The target is an SHSP domain-containing protein from Bacteroidota.

Target sequence: MNYDQSWAAKGQHEGRGRHLYARSMERAAVNIYRTDSSFEMLLFAPGRIREHFNLEVKGNQLVISYIPPEGFPRPDWVHREYSRGGFVRSFTLDDSVDPSLISAKYVDGVLEVTLPVVPGKERVSHAIPIS

Starting minibinder sequence: GKTLNELFIELVEAYYDYIEENPELQKKGKVPELYVAYDDEPDEEGKAEVEVYAPNYDALPEKIKSLLEAMIAVAEEINQ

Folding the sequences together gives this model.
């Protein structure tokens, strides 16, 4: 076992090198659920500024980013477990989504993204058994 | 130098450009996944952080890799 390896990989080959810069999975939390006519995404990012989110669709990718304002007031933090810093994250859209109809709102610290399904691809609502 | 915020803006712009310039990757769902978050607000523990999740890091363009390395270096300097 090589203890001088941290989150940065060196020249030894293995599948593990694919995570060269992955140190922590501290990502903005996202939940996605499906309705009969849409996918609904909840990105939990309280304490941020609505106008500094950017959502763009490029081909079949939805890219969500947040850039904090310059000069944002900073308390004398004694302890912090939550960051209001910048992030970028990309998602591959399901083929059934109509990208031209995607909308978003920022409510109670949650970025709520609605991804409507193309007409004729709506789901009939029913439970799917898990075996 | 540049701040974490300035480097991050450059990173986001470079990632958008990369996606836009590579429509074939978009169609095949092969755009390399990227999640980057940073924080430069210290607390009494003195932490600046850059978090990167890029399972196919080697497929990212060199400009993006260089910006990620620069952000990590700046965070390390803030932490002393």
């Amino acid at each position: 076992m090589n203890y001088d390896q941290s989150w940065a990989a060196k020249g030894q080959h293995e599948g593990r090198g694919r995570h060269l810069y992955a140190r922590s999975m501290e990502r903005a939390a996202v939940n996605i659920y499906r309705t009969d006519s849409s996918f609904e995404m909840l990105l939990f990012a309280p304490g941020r500024i609505r106008e500094h989110f950017n959502l763009e669709v490029k081909g079949n990718q939805l890219v969500i980013s947040y850039i904090p304002p310059e000069g944002f007031p900073r308390p004398d933090w004694v302890h912090r477990e939550y960051s209001r810093g910048g992030f970028v994250r990309s998602f591959t859209l399901d083929d059934s989504v109509d990208p031209s109809l995607i909308s978003a709102k920022y409510v109670d610290g949650v970025l709520e993204v609605t991804l409507p399904v193309v007409p004729g691809k709506e789901r009939v609502s029913h439970a799917i058994p898990i075996s | 130098g540049k701040t974490l915020n300035e480097l991050f803006i450059e990173l986001v712009e470079a990632y958008y450009d990369y996606i836009e310039e590579n429509p074939e990757l978009q169609k095949k769902g092969k755009v390399p996944e990227l999640y980057v978050a940073y924080d430069d607000e210290p607390d009494e523990e003195g932490k600046a952080e850059v978090e990167v999740y890029a399972p196919n890091y080697d497929a990212l363009p060199e400009k993006i890799k260089s910006l990620l390395e620069a952000m990590i270096a700046v965070a390390e300097e803030i932490n002393q």

Every structure and binding effect described here is a computer prediction, not a measurement.

## Y15→R and D39→G

On the binder's first helix, Y15 packs against and hydrogen-bonds to target S90. On its first strand, D39 forms a salt bridge with target R80 and a hydrogen bond with S83. Together, the mutations are predicted to weaken binding, so the starting design remains the incumbent.

The pose shifts. R15 keeps the hydrogen bond but not the packing, and glycine has no side chain to replace D39's bonds. Either loss could be responsible.

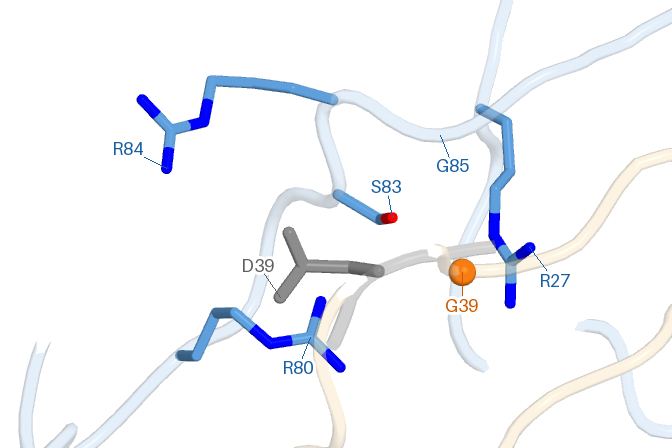
D39→G near target R80, S83 and R84, with the old side chain in gray, the new one in orange and target residues in blue. Here and below, any dashes link polar atoms that lie close in one sampled model; the text follows the consensus of the predictions, so the two can differ.

## G29→M and Y38→T

Binder G29, in a loop, grazes target N60. Y38, on the first strand, rests against target P68 and pairs its backbone with G86. Predicted binding is sharply reduced, and the mutant is dropped.

No reliable pose emerges, so there are no new contacts to read. Threonine may be too short to replace the ring, or the loop may need glycine's flexibility.

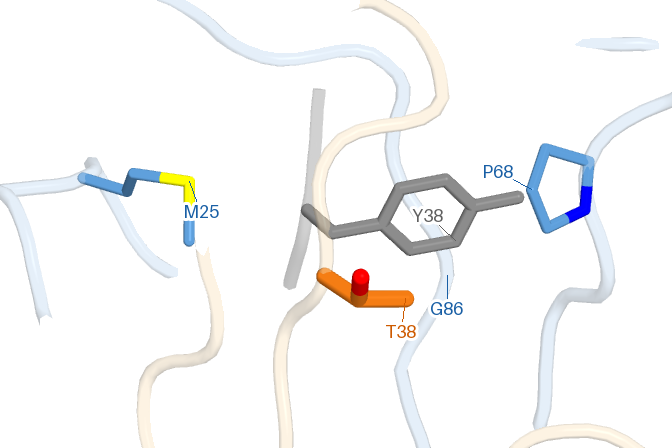
Y38→T with target M25, P68 and G86.

## Y16→E and D43→L

The binder's helical Y16 hydrogen-bonds to target N54 and lies across E56, K58 and V63, while loop residue D43 leans on target W77. Predicted binding is essentially unchanged, and the incumbent stays.

In a shifted pose, E16 keeps the packing without the hydrogen bond, and L43 moves to target R80 and E81. That hydrogen bond seems dispensable in this pairing.

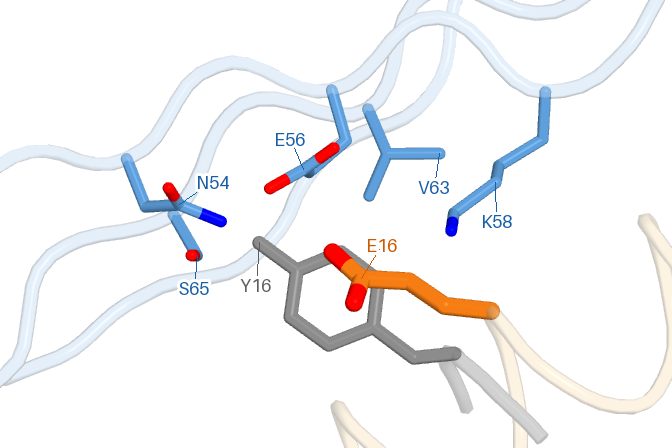
Y16→E beside target N54, E56, K58 and V63.

## P42→E

P42 sits in the binder's acidic loop, just brushing target R74 and W77. The mutation is predicted to strengthen binding and is carried forward.

E42 itself hardly reaches the target, but its neighbors gain: binder E41 packs against target R84, and D43 forms a salt bridge with R80. Removing the rigid proline may let the loop settle against these arginines.

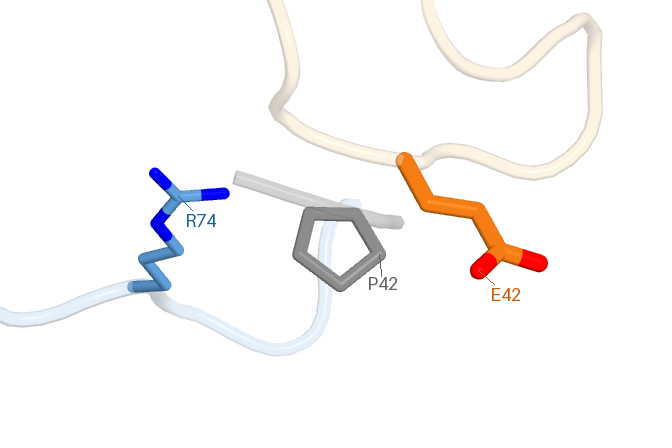
P42→E near target R74.

## N5→R

Near the start of the binder's first helix, N5 makes only glancing contact with target I67, P68 and E70. With arginine here, predicted affinity is higher, and this mutant becomes the incumbent.

R5 packs against I67 and E70, hydrogen-bonds to the P68 backbone and forms a salt bridge with E70. Its length and charged tip probably bridge a gap that asparagine cannot.

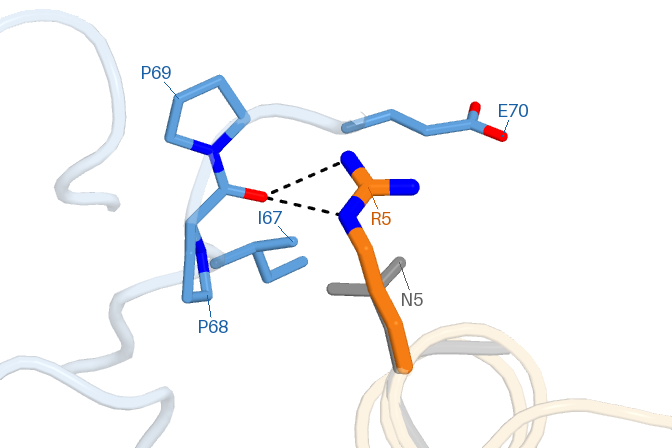
N5→R with target I67, P68 and E70.

## R5→S and L34→K

One mutation replaces the binder's new arginine at target I67, P68 and E70. The other replaces L34, a strand residue lightly touching target V88, R89 and S90. The predicted effect is strongly negative, and neither is kept.

The mutant has no dependable pose. Serine is likely too short for arginine's contacts, and lysine may bring unwelcome charge near target R89, but their effects cannot be separated.

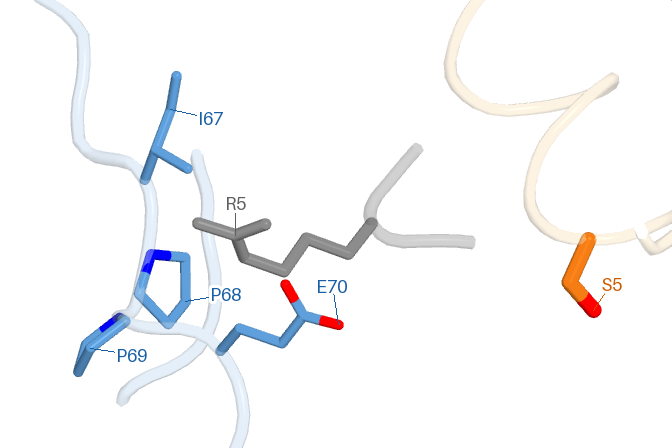
R5→S laid onto the earlier design's pose, near target I67, P68 and E70.

## Y15→Q and E42→L

Binder Y15 packs and hydrogen-bonds at target S90, whereas E42 only skims target W77. Predicted affinity holds about level, leaving the incumbent in place.

Both new side chains make only faint contact, while binder V12 and Y35 gain packing on target S65 and F87, respectively. Tolerance of leucine suggests that the earlier gain at position 42 owes more to losing proline than to adding charge.

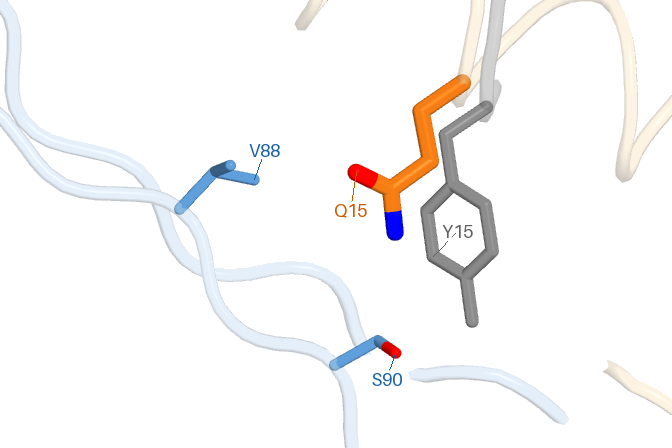
Y15→Q beside target V88 and S90.

## A48→E

A48, in the loop before the binder's second strand, is barely in reach of target Y21. Glutamate is predicted to weaken binding and is not adopted.

E48 finds no lasting partner. The pose shifts, and binder D43 loses its salt bridges to target R23 and R80 and its packing on W77. Another negative charge may unsettle this already acidic loop.

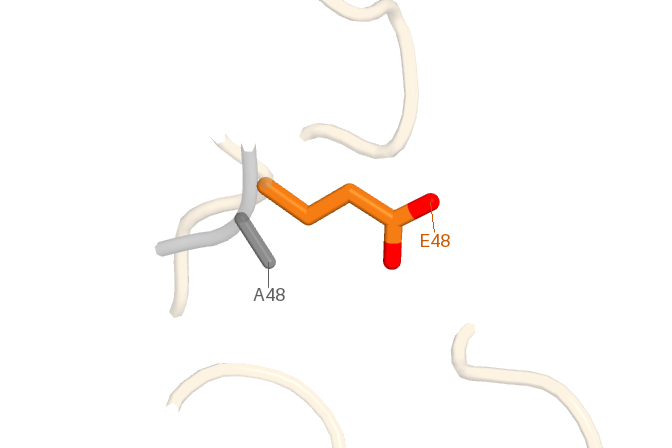
A48→E, with no target residue close enough to be drawn.

## Q26→H

On the binder's second helix, Q26 hydrogen-bonds to the backbone of target G59 and uses its own backbone to bond with N60. Predicted binding is about the same, so glutamine stays.

H26 keeps the N60 bond and packs against G59 instead of bonding to it. This target turn seems to accept either kind of contact.

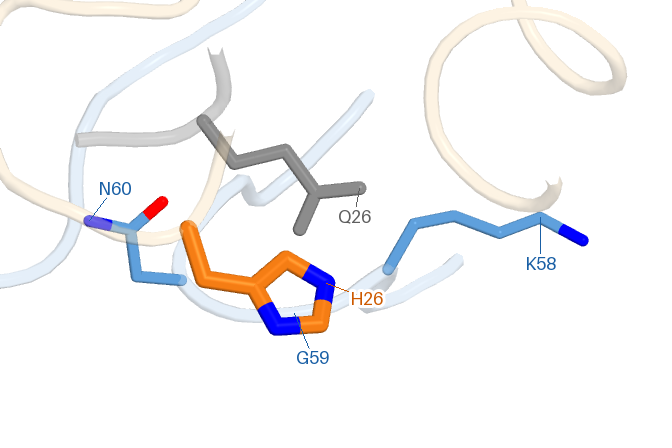
Q26→H at target K58, G59 and N60.

## E49→Y

E49, on the binder's second strand, forms a salt bridge with target R23 and packs against M25. The predicted effect is neutral, and the incumbent is retained.

Y49 gives up both contacts to rest on target Y21. The aromatic contact may roughly repay what is lost.

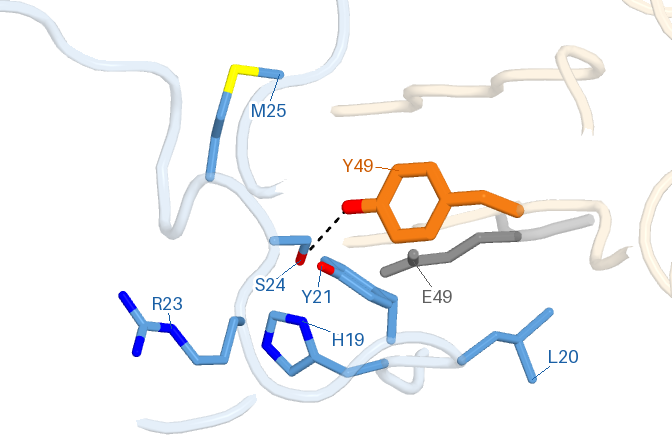
E49→Y near target Y21, R23 and M25.

## D58→E

Binder D58 lies in a loop with no persistent target contact. Lengthening it leaves predicted binding unchanged, and the mutation is set aside.

E58 is equally unengaged, as might be expected when the same charge is kept outside the interface.

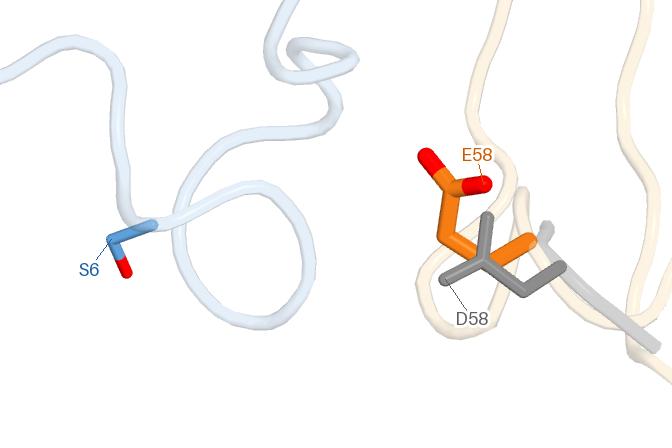
D58→E with target S6.

## F8→E and V50→I

From the binder's first helix, F8 covers a largely hydrophobic patch formed by target I67, G86, F87 and V88. V50, on the second strand, has no regular partner. Predicted affinity is little changed, so the incumbent stands.

The pose shifts, and E8 reaches only I67 and V88. Meanwhile, I50 meets target G17 and binder E33 gains hydrogen bonds to target T92, which may offset the lost ring.

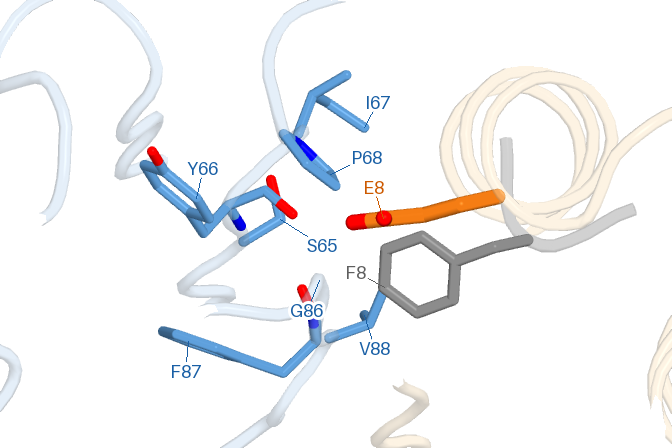
F8→E against target I67, G86, F87 and V88.

## E41→L and E76→Y

Binder loop residue E41 packs among target R74, W77 and R84, with a hydrogen bond to W77, a backbone bond to R80 and a salt bridge to R84. E76, on the third helix, has no stable target contact. Predicted binding is reduced, and the pair is discarded.

In a shifted pose, L41 merely packs against R74 and R80, while Y76 remains unengaged. Losing glutamate's polar contacts is the likelier cause, though neither mutation is tested alone.

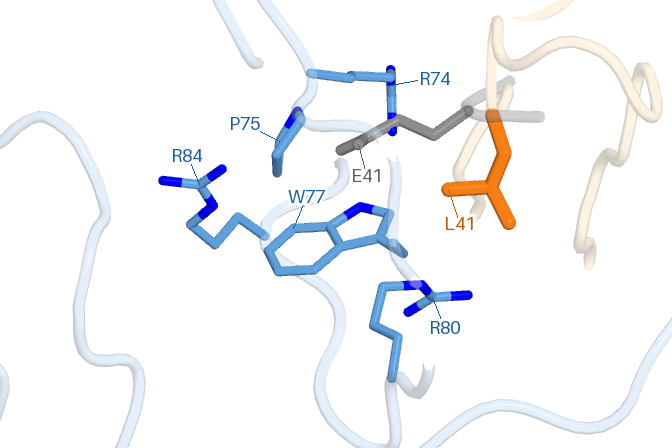
E41→L among target R74, W77, R80 and R84.

## F8→L and A54→N

Binder F8 sits on the target's I67, G86, F87 and V88 patch, and loop residue A54 grazes target H13. The pair is predicted to strengthen binding, and both mutations join the incumbent.

L8 covers the same patch, while binder N54 makes no sustained contact. As the pose shifts, binder Y15 gains a hydrogen bond to target Q61, and E33 bonds to T92. Leucine may let the helix seat better, but the gain belongs to the pair.

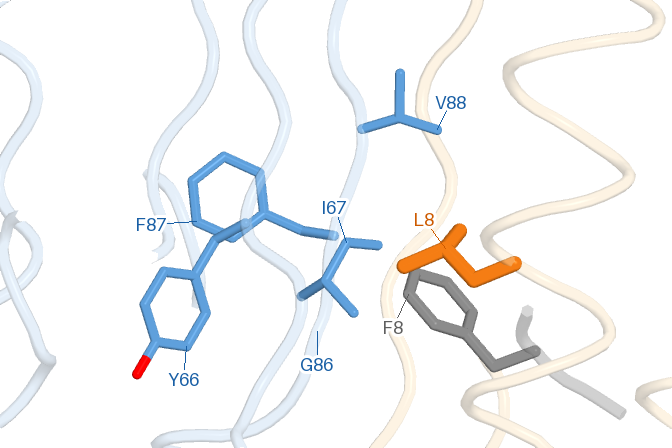
F8→L against target I67, G86, F87 and V88.

## Y38→F

The binder's Y38 packs against target P68 and G86 and pairs with the G86 backbone. Removing its hydroxyl makes no real difference to predicted binding, and tyrosine is kept.

F38 preserves these contacts despite a shift in pose, suggesting that the hydroxyl contributes little.

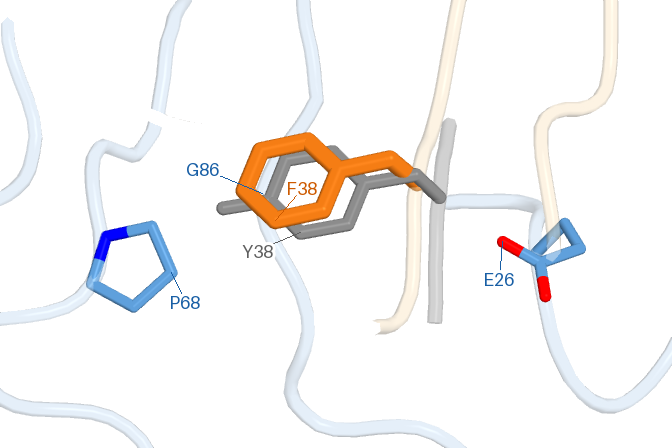
Y38→F beside target P68 and G86.

## Q26→V and E49→Y

In the current incumbent, binder Q26 holds a backbone hydrogen bond to target N60, and E49 forms a salt bridge with target R27. Predicted binding is improved, and both mutations are carried forward.

V26 packs against target G59 and N60, and Y49 spreads over Y21, R23 and M25. Nearby, binder E45 gains a salt bridge with R23. Broader packing may explain the gain. E49→Y alone was neutral, but in an earlier incumbent, so valine cannot take sole credit.

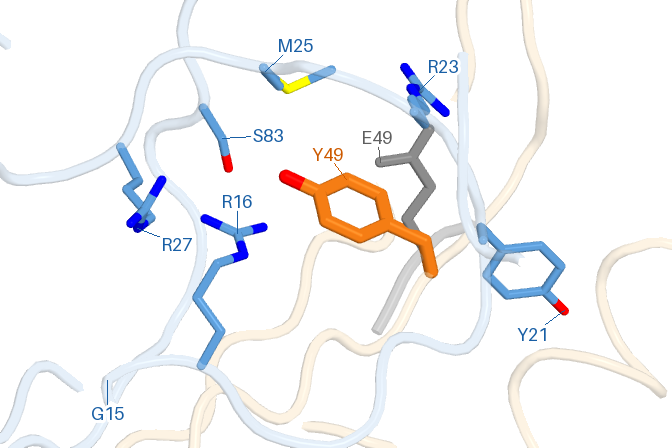
E49→Y with target Y21, R23, M25 and R27.

## E51→M and N54→Q

On the binder's second strand, E51 packs against and hydrogen-bonds to target H19. Binder N54 lightly brushes target R16. Predicted affinity is much the same, and the incumbent remains.

M51 makes no consistent contact, and Q54 only grazes target H13. The H19 contact may be minor, or offset by gains elsewhere, such as a restored salt bridge between binder R5 and target E70.

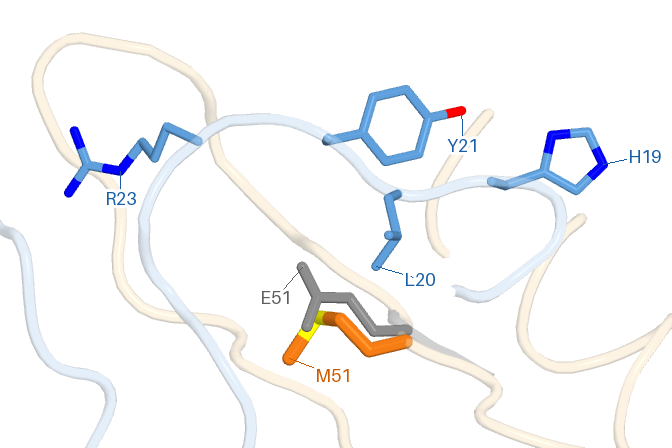
E51→M near target H19, Y21 and R23.

## R5→F and Y38→L

Binder R5 packs against target I67 and E70 and bonds to the P68 backbone, while Y38 rests on P68 and G86. The predicted effect is negative, so neither mutation is retained.

F5 touches only P68. L38 keeps its G86 contacts and adds a backbone bond to target S83, but loses P68. The pose shifts, and binder E41 loses its hold on target W77 and R80. Both mutations disturb the area around P68, and either could be to blame.

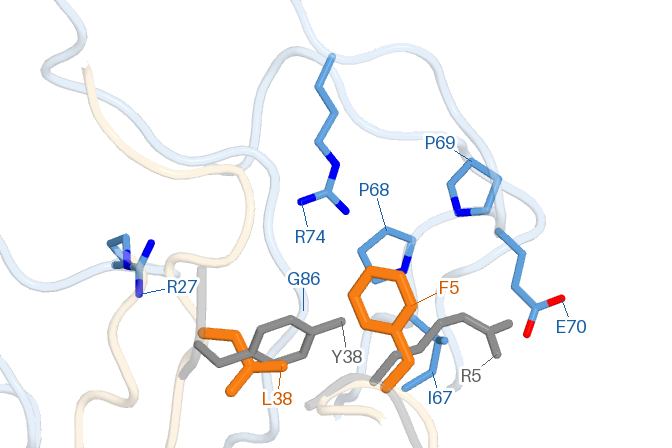
Y38→L and R5→F around target I67, P68, E70 and G86.

## What this target wants

The best design carries N5→R, F8→L, Q26→V, P42→E, E49→Y and A54→N. Its predicted binding is greatly improved over the start, and its interface is modelled with confidence.

Final sequence: GKTLRELLIELVEAYYDYIEENPELVKKGKVPELYVAYDDEEDEEGKAYVEVYNPNYDALPEKIKSLLEAMIAVAEEINQ

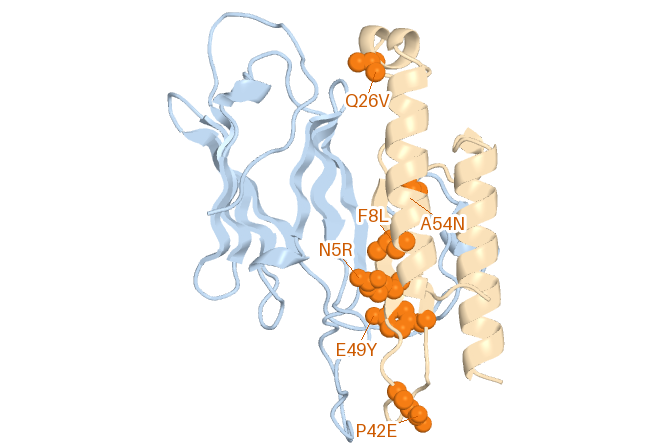
The whole final complex, with the target in pale blue, the binder in pale orange and side chains that differ from the start as orange spheres.

The predictions favor a binder strand that pairs with the target's backbone, with L34, V36 and Y38 meeting target S90, V88 and G86. An aromatic ring at position 38, tyrosine or phenylalanine, suits target P68. Alongside, the first helix does best with arginine at position 5, reaching target I67, P68 and E70, and hydrophobic L8, I9 and V12 over I67 and V88. Its Y15 and Y16 also make contact but appear more replaceable.

The target's R23, R74, R80 and R84 favor well-placed acidic partners, supplied by binder D39, D40, E41, D43 and E45, with no proline at position 42. At the edges, the predictions favor valine at position 26 against target G59 and N60, together with tyrosine at 49 over target Y21, R23 and M25.

The clearest thing to avoid is glutamate at binder position 48, where it has no partner. Replacing R5, D39 or E41, putting a nonaromatic residue at 38, or introducing M29 or K34 also looks risky, although each reduces predicted binding only as part of a pair and is never tested alone.